User: What chemical problem does this site on the PB1 domain-containing protein from Rotaria pose for a minibinder?

Reply: It presents a strand edge with exposed backbone, where hydrophobic patches lie among lysines and arginine. A binder must cover nonpolar surface without stranding polar groups. All structures and outcomes here are computed, not measured.

User: Here is the target: MANQLDVLATIEANLQQAIQRKKPQEQIKTLKFEFDGQIRACCLSKSFTYSDLLQCIKKLFGHRILLSIDLIQCLFSRDNILRLSITNDEDLNKVLAISEINGSNKLNFLLIRKKSHIILLHLYC

And the starting binder: VTIKDKEAYKLYKQNQSEFIDFMDEFAQENNIRFMVSPDDDGGDLNVVLYGEQSDEELKELYDIFFEAFKKLVQ

Computed backbone of the complex, before any changes:
Amino acid sequence: MANQLDVLATIEANLQQAIQRKKPQEQIKTLKFEFDGQIRACCLSKSFTYSDLLQCIKKLFGHRILLSIDLIQCLFSRDNILRLSITNDEDLNKVLAISEINGSNKLNFLLIRKKSHIILLHLYC
Amino acid sequence: VTIKDKEAYKLYKQNQSEFIDFMDEFAQENNIRFMVSPDDDGGDLNVVLYGEQSDEELKELYDIFFEAFKKLVQ
Repeated sequence: MANQLDVLATIEANLQQAIQRKKPQEQIKTLKFEFDGQIRACCLSKSFTYSDLLQCIKKLFGHRILLSIDLIQCLFSRDNILRLSITNDEDLNKVLAISEINGSNKLNFLLIRKKSHIILLHLYC
Repeated sequence: VTIKDKEAYKLYKQNQSEFIDFMDEFAQENNIRFMVSPDDDGGDLNVVLYGEQSDEELKELYDIFFEAFKKLVQ
């Protein structure tokens, strides 16, 4: 009985040590997007480009979705008051830097729909 | 691996943010990546899982996730 308990304790200690020595989790960002009340998500590596962001949006919402999007914003607070617009890699790098400082692996994006000026023009011409 | 799930589609549409947040937590615990996107025409939820695990292991992980999610939203 005591020898079996010693063996089990040794096995448990070795398992806990192996778990602690595991490499850190891969640096993955979960990108959560909201467009017209639809919420979809994908994962990208921690350091992705603006082009990667657009490709992810097209994968999730269809390749023509960018024709309907006026603005991409990253939201940082539950009130959605703190937000940054993203139009290029420079904007995205600021967002990624803030994410690193906050220690967050999840990014919340709001995709804002374009107004259709072409439809209005046809109606008044 | 790509999973198309009609039952999950219904629960996802009712609980979109919760489904994704729970999937994200599950994915971190199991060291996997994911993509979640509905197919509204077919009424299927497309869930893509990838990682070091085999396709069969990823399918088992999905089943575990979805059973847990169903209990969460009960």

Each candidate alters the template, meaning the best design so far. Which way do the binder changes Y12->R, K13->R and D24->E shift affinity?

Reply: Downward; affinity likely drops. In the binder's first helix, Y12 hydrogen-bonds to the target's I39 backbone and K13 grazes target Q38. D24, in the second helix, bonds to target T30. The candidate has no reliable pose, and blame cannot be divided.

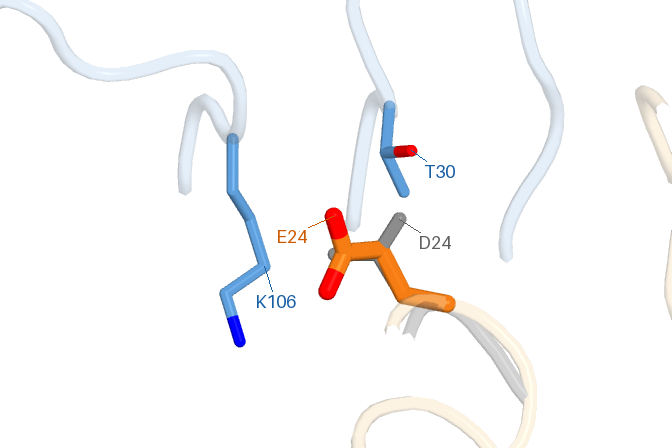
D24->E overlaid on the template pose near target T30 and K106, with the old side chain gray, the new orange and target residues blue. Throughout, dashed lines are the polar contacts of just the one model drawn; the description keeps to bonds found in a majority of the models.

User: Do Q16->E and F34->Y help or hurt?

Reply: They are predicted to hurt badly, leaving placement uncertain. Q16, in the second helix, bonds to the target's I39 backbone; F34, on the binder's pairing strand, rests against target T30 and C43. Either the added charge or the added hydroxyl may be costly to bury.

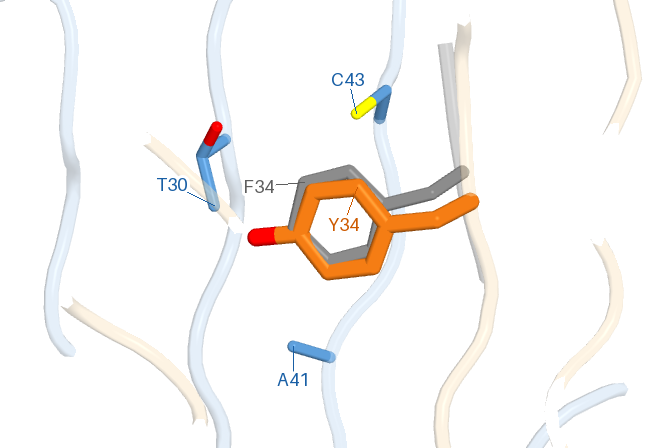
F34->Y beside target T30, A41 and C43.

User: Is binding diminished with D21->W?

Reply: No; predicted binding is greatly enhanced. This second-helix position trades salt bridges with target K32 and K106 for packing against both and T30. The broad ring plausibly suits the lysines' hydrocarbon stems. This becomes the template.

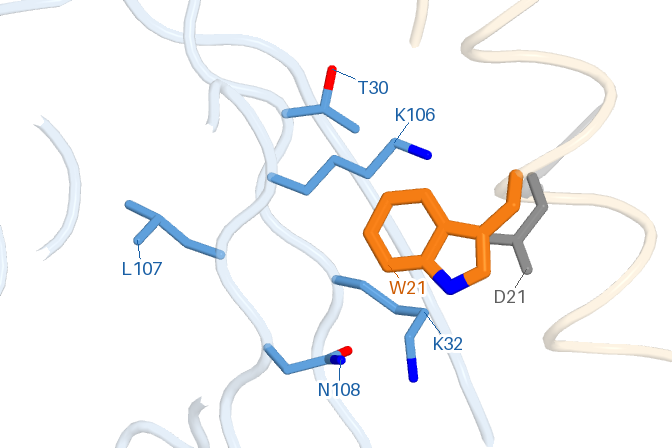
D21->W among target T30, K32 and K106.

User: Which way does S37->W move affinity?

Reply: Likely far downward. On the pairing strand, serine hydrogen-bonds to target R40 and the L60 backbone. Tryptophan yields no dependable pose, perhaps because it removes the hydroxyl and crowds the space.

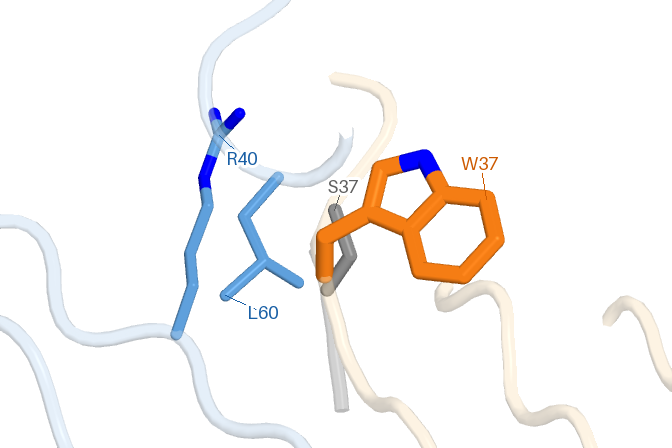
S37->W near target R40 and L60.

User: Do A27->H and M35->W help or hurt?

Reply: They hurt greatly in the prediction. Position 27, in the second helix, makes no lasting target contact either way. On the strand, tryptophan keeps methionine's contacts with target C42, K59 and L60 and adds C56. Those contacts don't explain the loss.

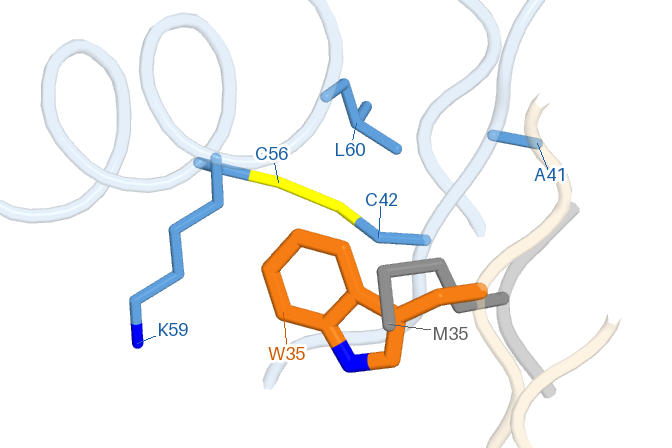
M35->W beside target C42, C56, K59 and L60.

User: Is binding diminished with D24->L, A27->E and S37->I?

Reply: Yes, sharply, as modelled, with no settled pose. Leucine and isoleucine cannot supply the side-chain hydrogen bonds that D24 and S37 make to the target. That may matter, though the new charge at 27 could contribute.

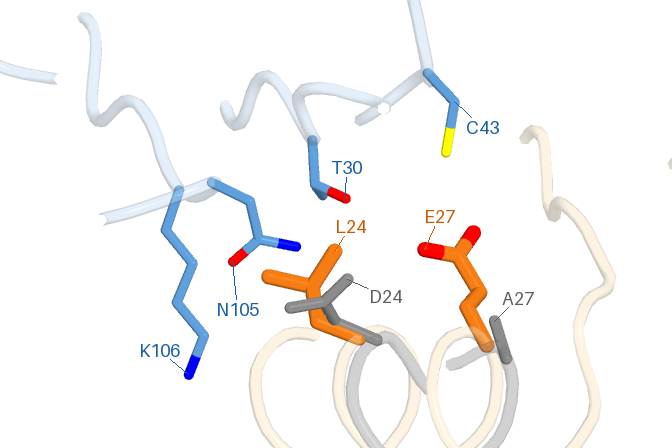
D24->L and A27->E overlaid on the template pose near target T30, C43 and K106.

User: Where do Q16->E, D24->E and P38->W take affinity?

Reply: Likely far down, and the pose becomes doubtful. Q16 bonds to the target's G37 and I39 backbone, and glutamate lacks its amide donor. D24->E lengthens the partner of target T30, while tryptophan adds bulk where strand residue P38 meets target R40. Any could be responsible.

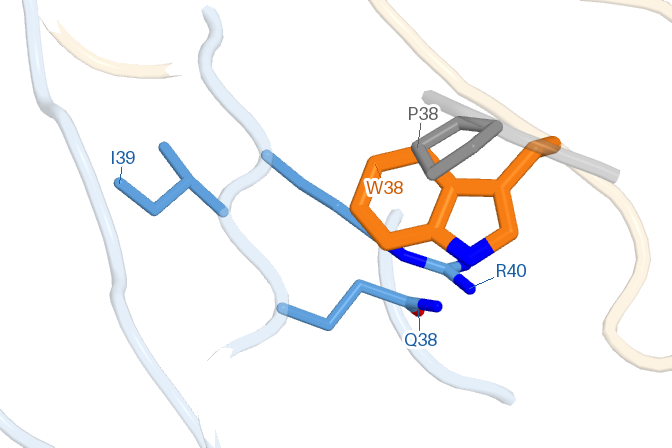
P38->W overlaid on the template pose near target Q38, I39 and R40.

User: Do Q16->Y, S17->I and R33->K help or hurt?

Reply: They are expected to hurt severely; no clear pose emerges. Q16 loses its amide, and neighboring S17, which only brushes target K32 and I39, grows bulkier. Strand residue R33, which pairs with target E26 and lies against I28 and C43, shortens. Their effects are inseparable.

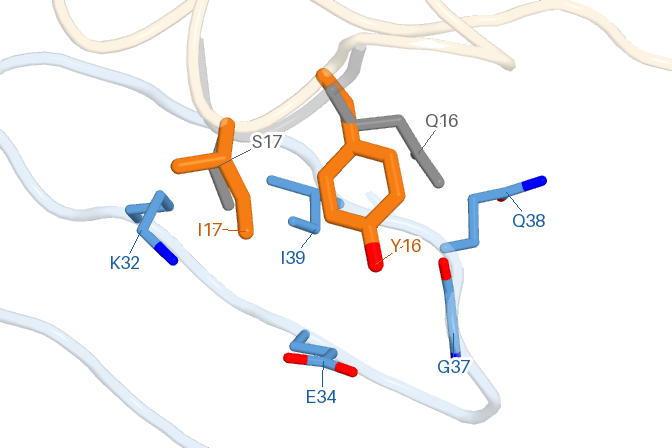
Q16->Y and S17->I overlaid on the template pose near target K32, G37 and I39.

User: Is binding diminished with Y12->R alone?

Reply: Yes, predicted binding falls steeply and placement is unreliable. Tyrosine bonds to the target's I39 backbone. Arginine can donate hydrogen bonds too, but its flexibility and positive charge may be unsuitable near target R40.

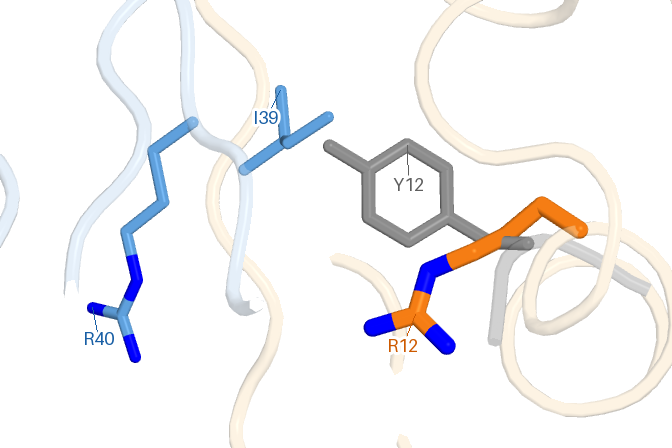
Y12->R overlaid on the template pose near target I39 and R40.

User: Which direction for D24->N, R33->V and D40->Q?

Reply: Likely far downward, without a trustworthy pose. The changes remove charges from the binder's contacts with target T30, E26 and Q38 respectively, the last made from a loop. Valine may also be too short to cover target I28 and C43, but no cause is isolated.

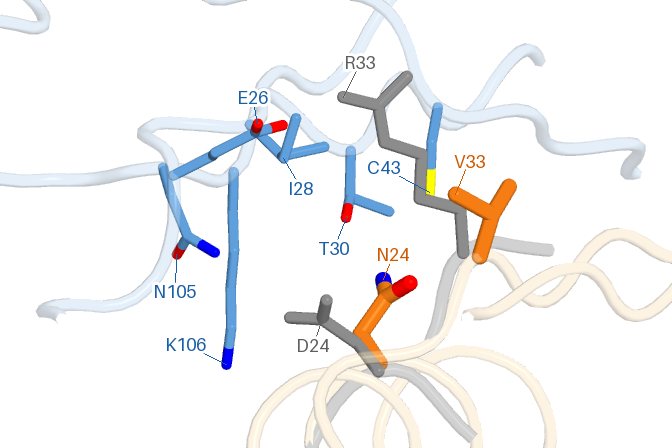
R33->V and D24->N overlaid on the template pose near target E26, I28, T30 and C43.

User: Do W21->D, P38->A and S54->D help or hurt?

Reply: They help, by prediction, giving a new template. D21 regains its salt bridges with target K32 and K106. A38 only skims target R40, which now meets binder I20 and D40, while loop position 54 stays without steady target contact. Since D21 restores the original residue, the advantage over the start belongs to A38, D54 or both.

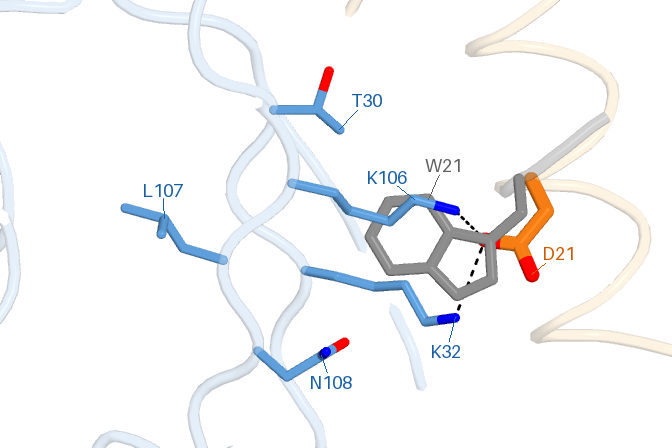
W21->D among target T30, K32 and K106.

User: Is binding diminished with Y12->D and D40->E?

Reply: Yes, heavily, in the model. D12 loses the bond to the target's I39 backbone, probably being too short and lacking a donor. E40 keeps a salt bridge with target R40 but swaps R64 for Q38. Binder S37 also loses its target hydrogen bonds, suggesting a wider disturbance.

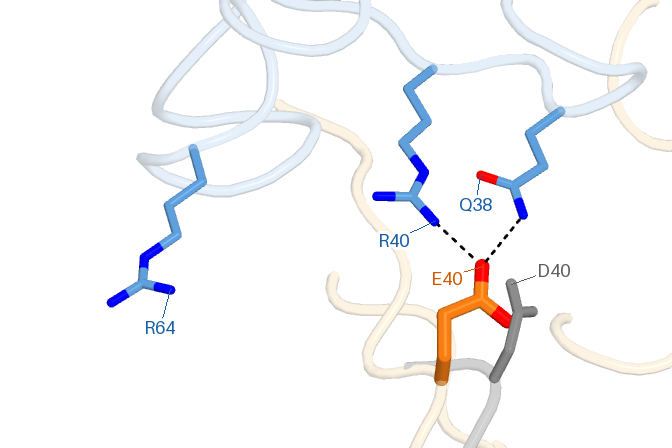
D40->E near target Q38, R40 and R64.

User: How do Q28->R and R33->M shift affinity?

Reply: Upward; affinity likely rises. In the second helix, Q28 has no steady target contact, whereas arginine reaches target T30 and the backbone of I28 and N105. M33 keeps the packing against target I28 and C43 without a charge. Arginine's long reach and hydrogen-bond donors offer an explanation, though either change may contribute. Both enter the template.

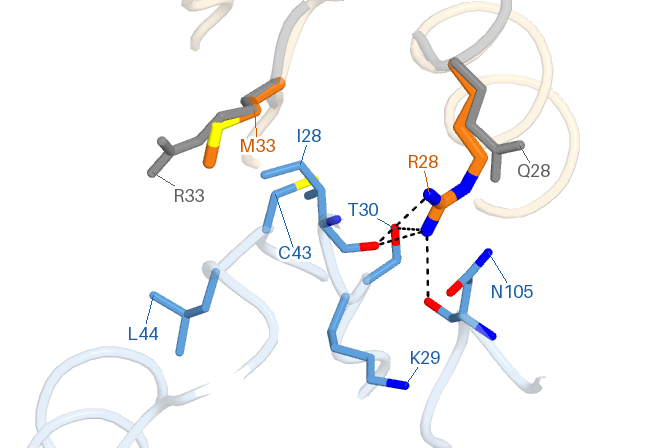
R33->M and Q28->R near target I28, T30, C43 and N105.

User: Do I20->L, D21->E and R28->M help or hurt?

Reply: The prediction is that they hurt greatly, leaving the pose unresolved. I20, in the second helix, nestles against target K32, I39, R40 and A41. Leucine branches differently, glutamate lengthens the lysines' partner, and methionine cannot reproduce R28's hydrogen bonds. Each is a possible cause.

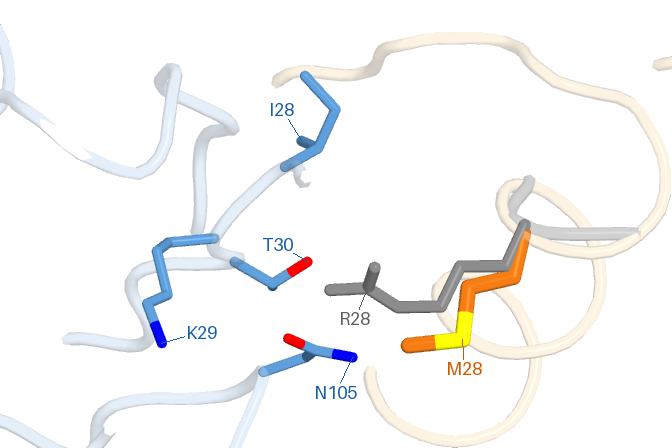
R28->M overlaid on the template pose near target I28, T30 and N105.

User: Is binding diminished with I20->M, S37->P and D40->K?

Reply: Yes, a large loss is predicted, with no firm pose. Methionine reshapes the packing at 20, proline removes S37's hydroxyl and may distort the strand, and lysine puts like charge opposite target R40.

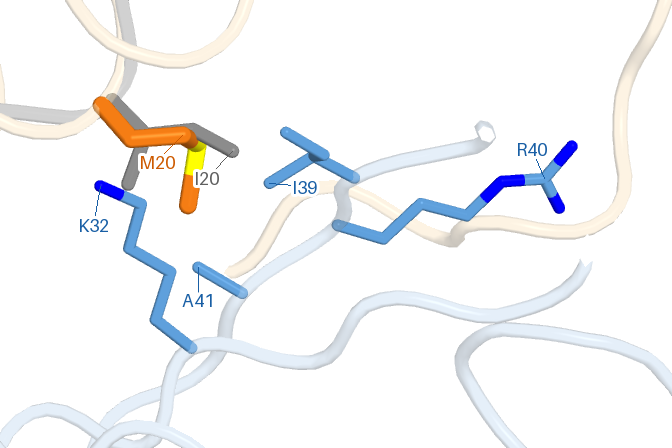
I20->M overlaid on the template pose near target K32, I39, R40 and A41.

User: Which way do I20->L, R28->E and M33->E move affinity?

Reply: Likely far downward, with placement unclear. Besides reshaping I20, these remove R28's donors to the target backbone and put charge against target I28 and C43. Any might be unfavorable.

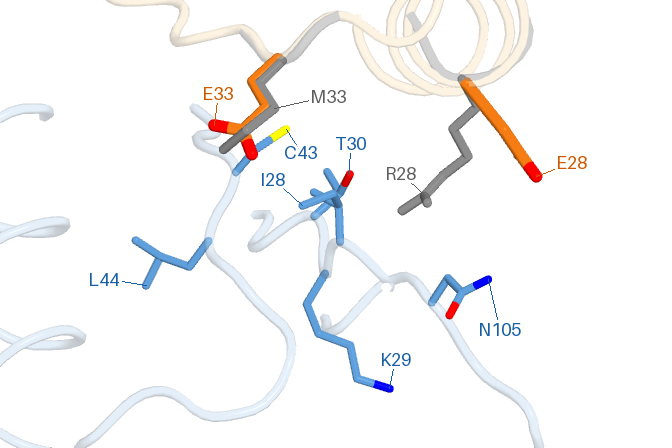
R28->E and M33->E overlaid on the template pose near target I28, T30, C43 and N105.

User: Does D40->N help or hurt?

Reply: Neither; predicted affinity is about the same. The loop exchanges its salt bridge with target R40 for a hydrogen bond to target Q38, so the charge seems dispensable. The template keeps D40.

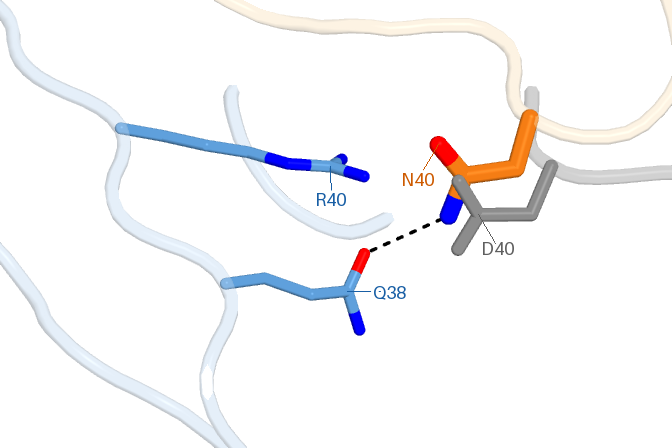
D40->N near target Q38 and R40.

User: Is binding diminished with S17->F and D40->A?

Reply: Yes, in the prediction. F17 leans on target I39 in place of serine's bond to K32, and A40 loses contact with the target. Since asparagine is tolerated at 40, lost hydrogen bonding at either position is a likelier cause than lost charge.

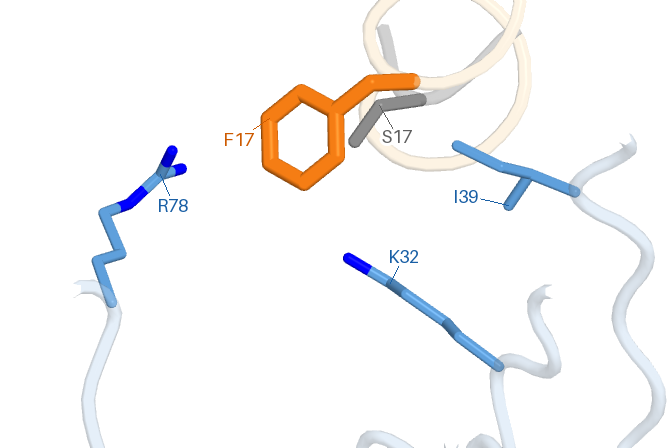
S17->F near target K32 and I39.

User: Which design comes out best, and what does this target want?

Reply: The best carries Q28->R, R33->M, P38->A and S54->D, and is predicted to bind far better than the start, with a confidently modelled interface.

Its sequence is: VTIKDKEAYKLYKQNQSEFIDFMDEFARENNIMFMVSADDDGGDLNVVLYGEQDDEELKELYDIFFEAFKKLVQ

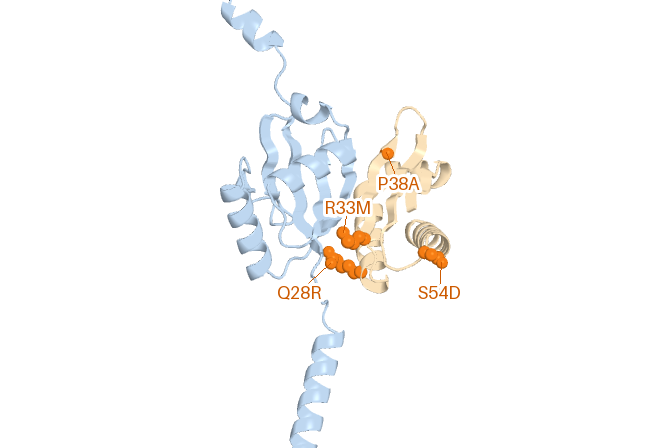
The final complex, with the target pale blue, the binder pale orange and side chains that differ from the start as orange spheres.

The predictions favor a binder strand whose F34 and V36 pair with the target backbone at C43 and A41, supported by nonpolar I20, M33 and M35. Around this, they favor hydrogen bonding from Y12, Q16, S17, D24, R28 and a small S37. Position 21 can meet the target's lysines with aspartate or tryptophan, and position 40 accepts aspartate or asparagine.

They argue against arginine at 12 and tryptophan at 37, each costly alone. More tentatively, since the changes come in groups, avoid bulk at 35 and 38, reshaping I20, and removing donors that face the target's backbone.